Design review of a minibinder against a carboxymuconolactone decarboxylase-like protein

The target is a bacterial protein containing a carboxymuconolactone decarboxylase-like domain.

Target sequence: MPRIPTPASIEAAPAASQPMLHAVEKQLGVVPNLFRLVSNSPAALEGYLSLSGALAKGRLPAPTRERIALAVAEVNGCNYCLSAHTYLGKNLAKLDDAEMVANRAGSSNDPKAAAAVRFATKIARDRGHIGDEDLSAVRLAGYDDAQIIEIVQHVALNVWTNYVNEVARTEIDFPVVSARRAA

The binder is a helical miniprotein of 67 residues, starting from this sequence: GLTPRHMFKLVMGTLHFKNQLRKLRRDAGRLSRGEARAWLRRIVADFRNFLRTLWAQVERDAAAARQ

Here is the predicted structure of the unmutated complex.
Amino acid sequence: MPRIPTPASIEAAPAASQPMLHAVEKQLGVVPNLFRLVSNSPAALEGYLSLSGALAKGRLPAPTRERIALAVAEVNGCNYCLSAHTYLGKNLAKLDDAEMVANRAGSSNDPKAAAAVRFATKIARDRGHIGDEDLSAVRLAGYDDAQIIEIVQHVALNVWTNYVNEVARTEIDFPVVSARRAA
Amino acid sequence: GLTPRHMFKLVMGTLHFKNQLRKLRRDAGRLSRGEARAWLRRIVADFRNFLRTLWAQVERDAAAARQ
Repeated sequence: MPRIPTPASIEAAPAASQPMLHAVEKQLGVVPNLFRLVSNSPAALEGYLSLSGALAKGRLPAPTRERIALAVAEVNGCNYCLSAHTYLGKNLAKLDDAEMVANRAGSSNDPKAAAAVRFATKIARDRGHIGDEDLSAVRLAGYDDAQIIEIVQHVALNVWTNYVNEVARTEIDFPVVSARRAA
Repeated sequence: GLTPRHMFKLVMGTLHFKNQLRKLRRDAGRLSRGEARAWLRRIVADFRNFLRTLWAQVERDAAAARQ
């Protein structure tokens, strides 16, 4: 099913990736298939974990980071990412089903988060070619320059995982959620 | 007590356990009864070890919070 091998265990992964996979296991309790698949490249795994770790220390609330992940995954049609982030959104970020439906549609039932999610959605669709009014709207909602930079970086981070999972057809190890058909 | 982080790990570990059971059901037709039983025992043992490790973490975190 996957087009790139998923190491069956941490011990089957490249030696240089194994310490990072053990760290994921310590952090999450398990090692999701995305991490084991990416571990075929120790450099790629390190880059992903480093960027994700830095952003986790940033100034965007954890629920809004998950909202952005859902929005970008829907834009790119990534079922692995939708499945993972729906599960994480519900069980860690405490997003309810109605909220996650709104996030996937490019909005949010929280007015401040809606500005961030709309901004992220447009960046993903238009490859960063947003207008001055888009930037003004996210500022008016209360996001400062650091947070705006972090939104952009979360879009790129999620595009990257969306692409890996679509290219590799990573086996979904979360309850399946599928992107809507394009109109 | 149980923090949101502990609950997250419990949820993830339970999902992993269910996924391993599903994989066994899918592939058991290729195995003898003894092989399938051994695989099931490994899945159960891994989940019990996961729970023991998680409980130890809960106890350590509770102790650190009192200091």

The site on the target combines helices and loops. One part runs from helical Glu25 through Leu28 into a loop bearing Gly29 and Val30. Another is a helical patch of Tyr87, Leu88, Asn91 and Leu92, and a third is a loop carrying Glu171, Asp173, Phe174 and Pro175. The binder's first helix makes most of the contacts, while its second reaches the site through position 50. All structures and binding outcomes here are computed by a model, not measured.

Relative to the starting design, p.Phe8Leu/p.Phe50Arg makes the predicted interaction with the target stronger. Binder Phe8 lies against target Leu28, Leu88 and Leu92, whereas the smaller leucine reaches only Leu92. At binder position 50, a ring resting on target Gly29 gives way to an arginine that forms a salt bridge with target Glu25 and a hydrogen bond to the Gly29 backbone. These polar contacts are a plausible source of the gain, though this mutant cannot separate the two changes. Both are carried into the working design, the best so far and the basis for the next mutant.

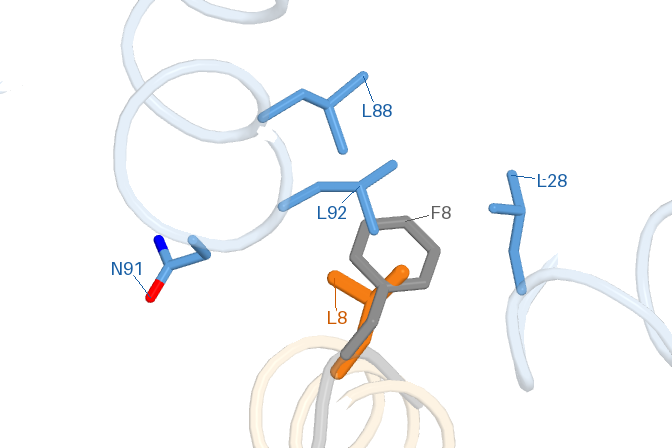
The p.Phe8Leu change, with the old side chain in gray, the new one in orange, and target Leu28, Leu88, Asn91 and Leu92 in blue. In every panel, a dashed line is a polar contact in that particular model; the text counts only contacts that most of the models share.

Judged against the working design, p.Val11Ser confers greatly improved predicted binding. Binder Val11 leans on target Tyr87 and hydrogen bonds to it through the backbone. Serine keeps that bond and adds one from its hydroxyl, so a small polar group appears to suit the tyrosine better than a branched hydrocarbon. Elsewhere, binder Lys23 gains a salt bridge with target Glu171, and binder Arg50 settles against target Val30. Ser11 is kept.

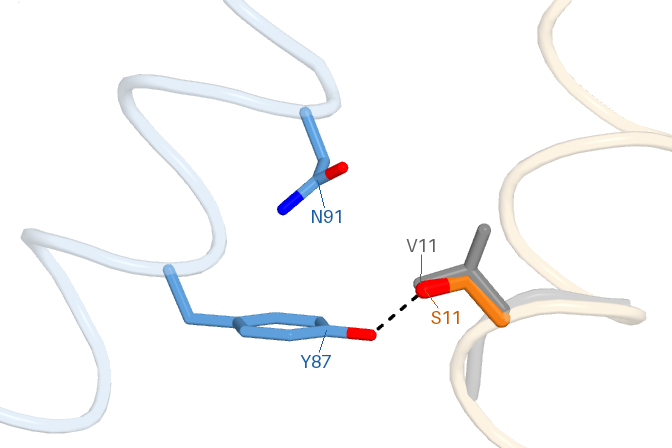
The p.Val11Ser change beside target Tyr87 and Asn91.

If you make p.Met12Ile/p.Arg50Phe in the working design, predicted binding goes down sharply. Binder Met12 spans target Val30, Tyr87 and Phe174, linking all three parts of the site, but the shorter, branched isoleucine touches only Val30. Binder Phe50 rests on target Gly29 without the arginine's salt bridge or hydrogen bond. Either loss could matter, and neither change is kept.

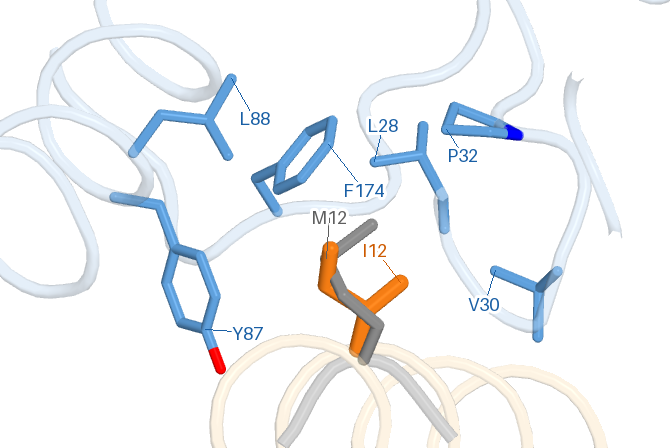
The p.Met12Ile change among target Leu28, Val30, Pro32, Tyr87, Leu88 and Phe174.

Compared with the working design, p.Leu8Asp/p.Ser11Trp makes the modelled interaction far weaker. The mutant cannot be placed reliably on the target, so there are no new contacts to interpret. Aspartate would put a charge where binder Leu8 meets target Leu92, and tryptophan would put a bulky ring where binder Ser11 bonds to target Tyr87. Both are plausible liabilities, but their shares of the loss are unknown.

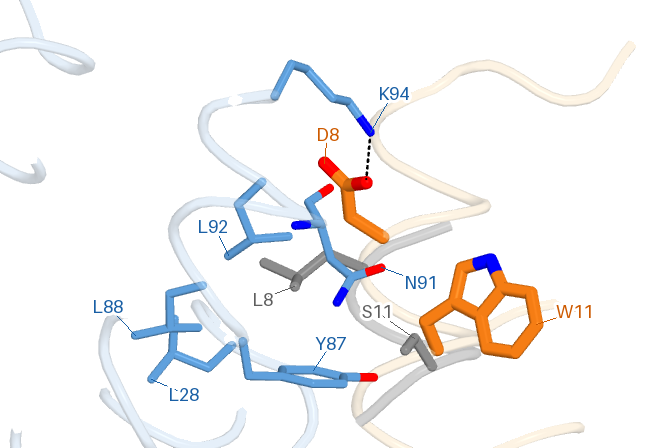
The p.Leu8Asp/p.Ser11Trp changes with target Leu28, Tyr87, Leu88, Asn91, Leu92 and Lys94.

Against the working design, p.Leu8His confers diminished predicted binding. Histidine touches target Leu92 just as leucine does, so the contacts alone do not explain the drop. Its more polar ring may be a poorer match for this leucine-rich patch.

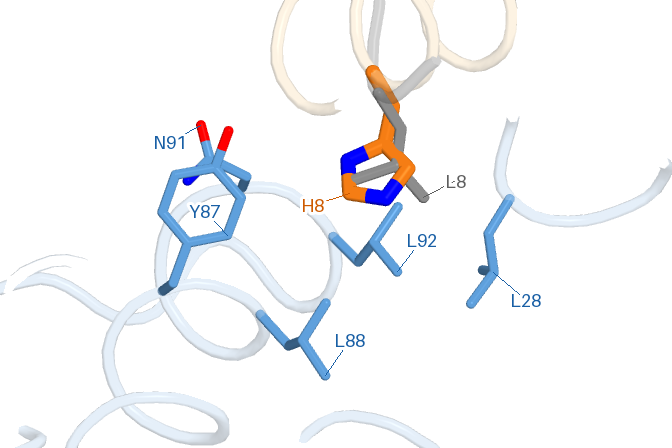
The p.Leu8His change near target Leu28, Tyr87, Leu88, Asn91 and Leu92.

With p.Leu15Val in the working design, binding is expected to fall steeply. Binder Leu15 sits against target Tyr87, Phe174 and Pro175. Valine, a carbon shorter, keeps Tyr87 but no longer reaches the loop residues. Binder Ser11 also trades its side-chain hydrogen bond to target Tyr87 for simple packing, suggesting that leucine both engages the loop and helps position the serine one helical turn away.

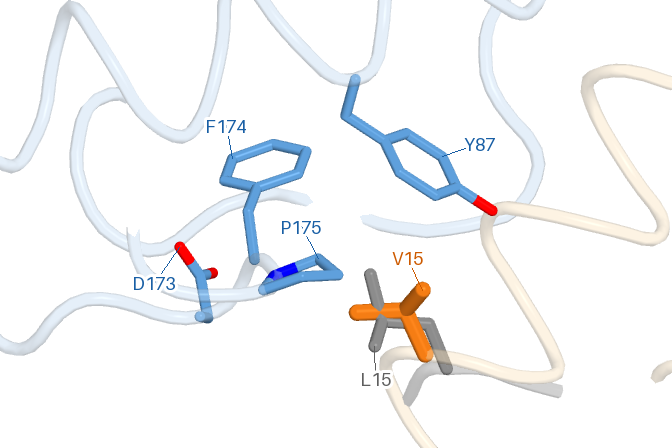
The p.Leu15Val change with target Tyr87, Asp173, Phe174 and Pro175.

Relative to the working design, p.Leu8Phe makes the predicted interaction neither appreciably stronger nor weaker. The ring contacts target Leu28, Leu88 and Asn91 as well as Leu92, yet the broader footprint brings no clear benefit, and Leu8 stays. Because this reverses half of the first mutant at no evident cost, it points to binder Arg50 as the likely source of that earlier gain, although Ser11 is now also present.

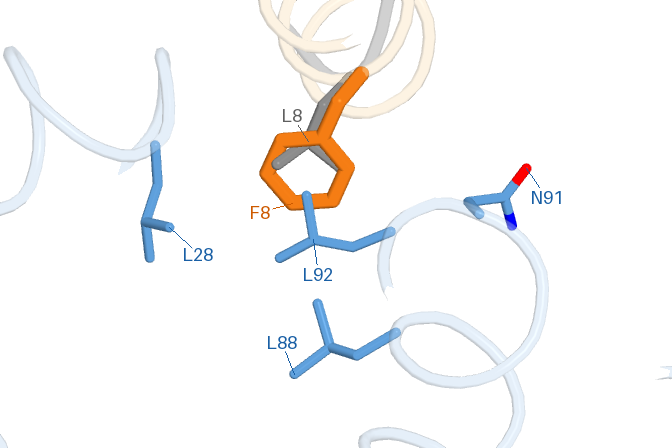
The p.Leu8Phe change facing target Leu28, Leu88, Asn91 and Leu92.

Judged against the working design, p.Leu8Val confers poorer computed binding. Valine still meets target Leu92, but the distant salt bridge between binder Lys23 and target Glu171 disappears. A shorter side chain that branches next to the backbone may seat the helix differently, and valine generally favors helices less than leucine does.

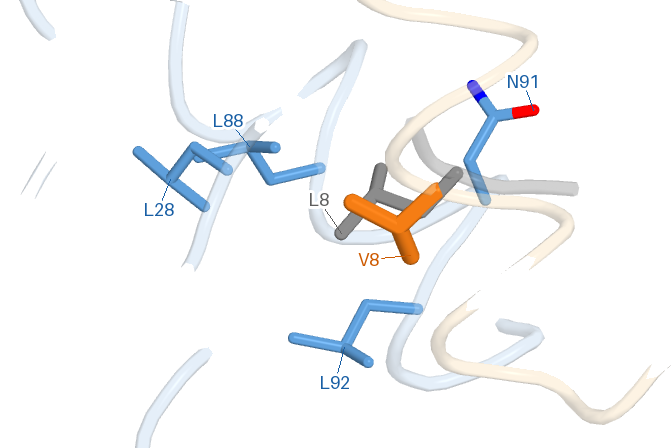
The p.Leu8Val change beside target Leu28, Leu88, Asn91 and Leu92.

If you make p.Ser11Ile in the working design, predicted binding drops a long way. Isoleucine retains the backbone hydrogen bond to target Tyr87 and presses against both Tyr87 and Asn91, but has no hydroxyl to offer. Although binder Leu8 gains target Leu28, binder Met12 loses target Tyr87, binder Leu15 loses target Pro175, and binder Lys23 loses its salt bridge. Together with the earlier valine, this suggests that branched bulk here disturbs the fit along the helix.

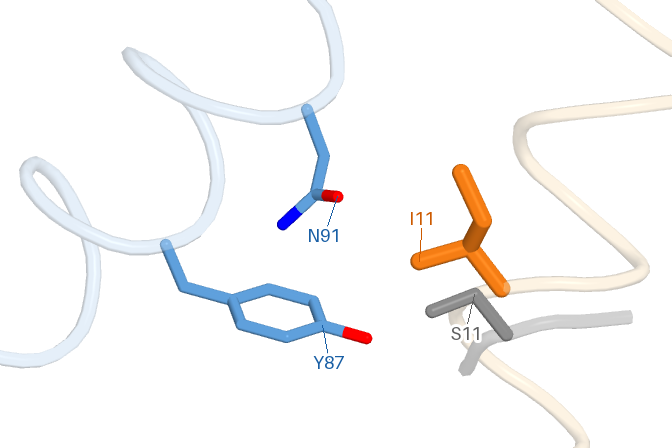
The p.Ser11Ile change next to target Tyr87 and Asn91.

Compared with the working design, p.Leu8Ile weakens the modelled interaction. Both isomers touch target Leu92, leaving no lost contact to blame. As with valine at this position, branching next to the backbone may be the drawback.

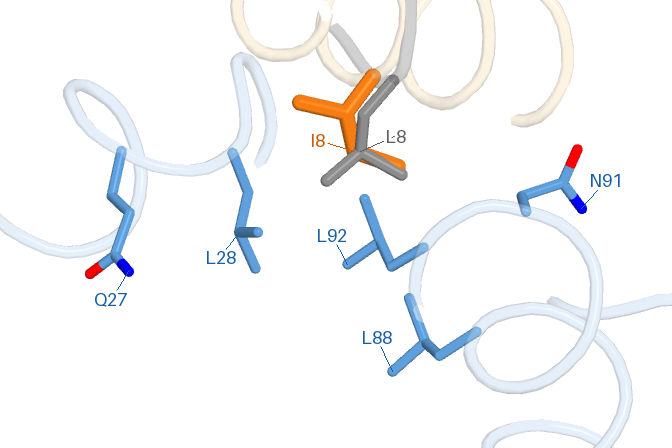
The p.Leu8Ile change with target Gln27, Leu28, Leu88, Asn91 and Leu92.

Set against the working design, p.Leu8Gln confers reduced predicted binding. Contact with target Leu92 again survives, so any explanation rests on general chemistry. An amide is costly to remove from water without a hydrogen-bonding partner, a reading that agrees with the histidine result.

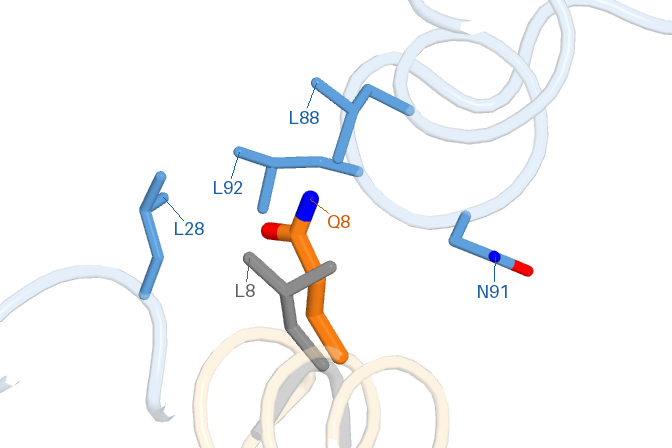
The p.Leu8Gln change near target Leu28, Leu88, Asn91 and Leu92.

When p.Arg50Asn is made in the working design, computed binding goes down. Asparagine preserves the hydrogen bond to the backbone of target Gly29 but gives up the salt bridge with Glu25 and the packing against Val30. That hydrogen bond alone seems unable to replace what arginine's length and charge provide.

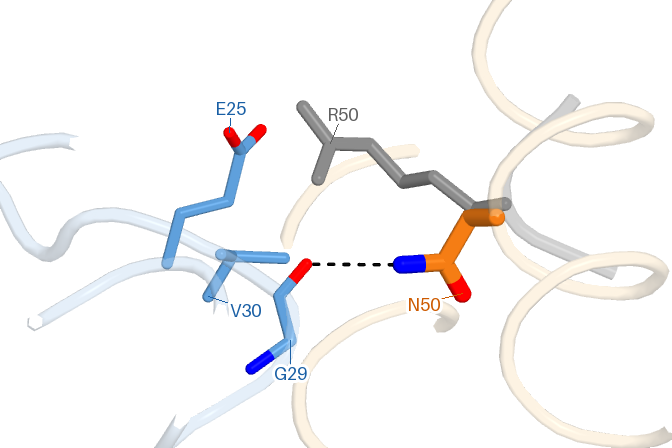
The p.Arg50Asn change with target Glu25, Gly29 and Val30.

Relative to the working design, p.Met12Ile/p.His16Arg makes the predicted interaction much weaker. Beforehand, binder Met12 and His16 both lie against target Val30, with the methionine also reaching Tyr87 and Phe174. Afterward, the model finds no trustworthy arrangement of the complex. Both mutants containing Ile12 fare badly, which casts suspicion on it, but each carries another change that could be responsible.

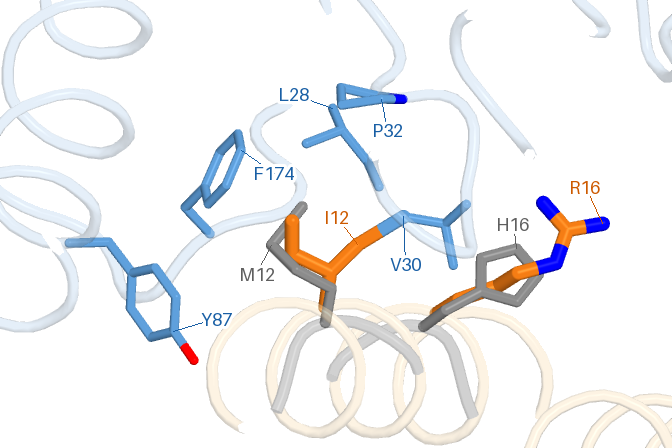
The p.Met12Ile/p.His16Arg changes among target Leu28, Val30, Pro32, Tyr87 and Phe174.

Judged against the working design, p.Gly13Ile confers improved predicted binding. Binder Gly13, in the first helix, only grazes target Val30, whereas isoleucine supplies a side chain that rests on target Gly29. Binder Leu8 also gains contact with target Leu88, and binder Lys9 with target Leu28. The isoleucine probably fills space over the loop's glycine, and replacing the binder's own flexible glycine may steady the helix. Ile13 joins the working design.

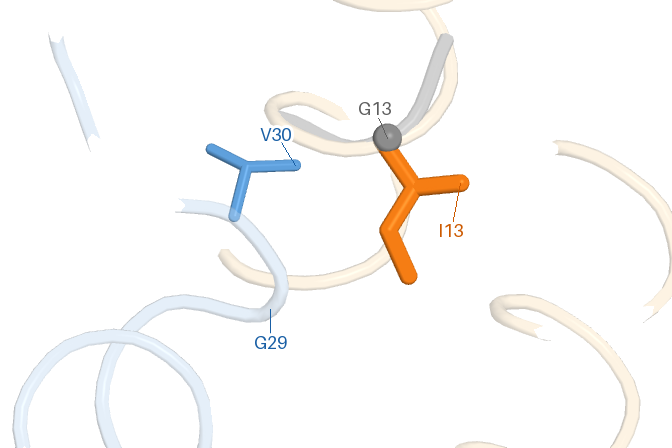
The p.Gly13Ile change beside target Gly29 and Val30.

If you make p.Arg50Trp in this updated working design, binding is predicted to go down. Tryptophan keeps contact with target Val30 and hydrogen bonds to Glu25, but the salt bridge and the bond to the Gly29 backbone are gone. Binder Lys9, Ile13 and Asn19 gain packing against target Gly29, Val30 and Asp173 respectively, while binder Leu8 loses target Leu88. A neutral donor and extra packing apparently fall short of the charged pairing.

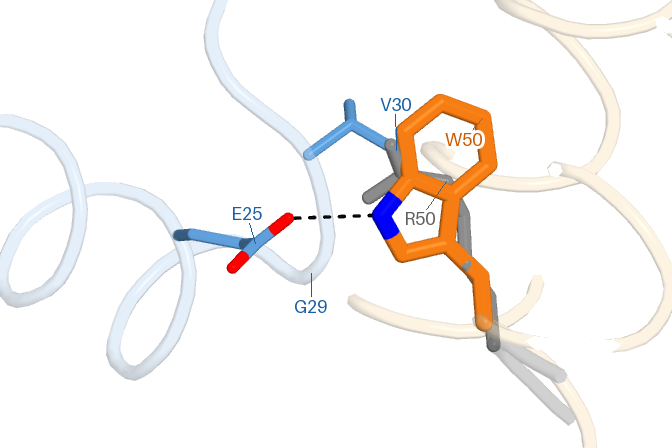
The p.Arg50Trp change facing target Glu25, Gly29 and Val30.

Compared with the working design, p.Arg50Phe makes the computed interaction weaker. The ring lies against target Glu25 and Val30 but can form neither of arginine's polar interactions, and a new contact between binder Lys9 and target Gly29 does not make up the difference. Made alone, this return to the starting residue shows that the model prefers Arg50 in its own right.

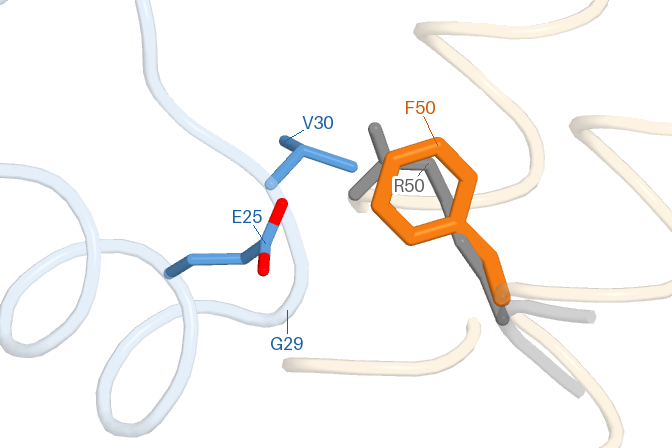
The p.Arg50Phe change near target Glu25, Gly29 and Val30.

Against the working design, p.Asp27Glu confers essentially no change in predicted binding. Neither residue at this position in the binder's first helix makes a lasting contact with the target, and the charge is the same, which probably explains the indifference. Asp27 is retained.

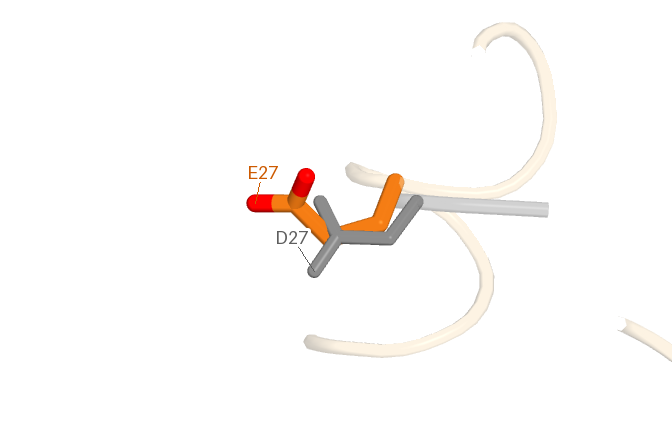
The p.Asp27Glu change, with no target residue near enough to be drawn.

With p.Arg50Ile in the working design, predicted binding falls sharply. Isoleucine only brushes target Gly29, giving up arginine's hydrogen bond there, its salt bridge with Glu25 and its contact with Val30. Binder Lys9 gains target Gly29, while binder Leu8 loses target Leu88. The large drop may reflect a side chain that offers neither asparagine's hydrogen bond nor the reach of the aromatic rings.

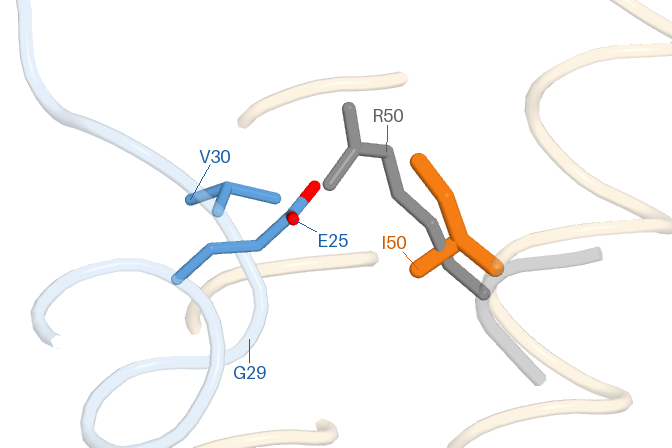
The p.Arg50Ile change with target Glu25, Gly29 and Val30.

The best design overall carries p.Phe8Leu/p.Val11Ser/p.Gly13Ile/p.Phe50Arg. It is predicted to bind far better than the starting design, and its interface is modelled with confidence.

Final sequence: GLTPRHMLKLSMITLHFKNQLRKLRRDAGRLSRGEARAWLRRIVADFRNRLRTLWAQVERDAAAARQ

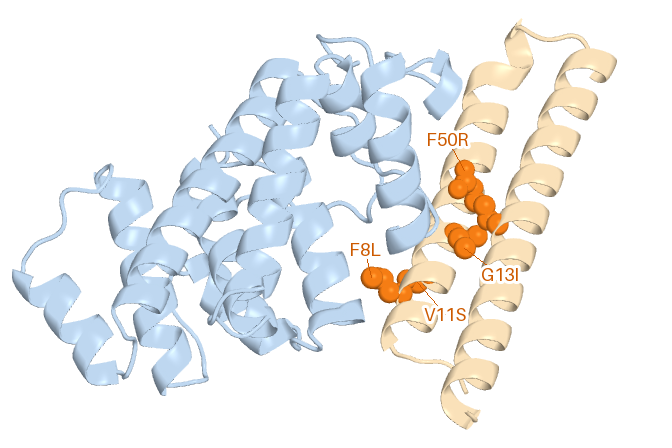
The whole final complex, with the target in pale blue, the binder in pale orange, and the side chains that differ from the start as orange spheres.

The predictions favor a binder helix with a hydrophobic center and a small hydrogen-bonding residue facing target Tyr87. Serine fills that role at binder position 11, where valine and isoleucine do far worse. Binder position 15 benefits from leucine's reach to target Phe174 and Pro175, and position 13 does better with isoleucine against target Gly29 than with glycine. Binder position 8 accepts leucine or phenylalanine about equally. The long, flexible Met12 of the binder looks worth preserving, although its replacement is tested only alongside other changes. On the second helix, position 50 favors arginine, which pairs with target Glu25 while engaging Gly29 and Val30.

Around this center, binder Lys9 and Asn19 hydrogen bond to the backbones of target Lys26 and Asp173, binder His16 covers target Val30, and binder Lys23 and Arg26 pair with target Glu171, though Lys23 also sits near the like charge of target Arg36. None of these binder residues is tested alone. On the binder, the predictions argue against polar or beta-branched residues at position 8, hydrophobic bulk at 11, a shorter side chain at 15, and giving up the long, positively charged side chain at 50.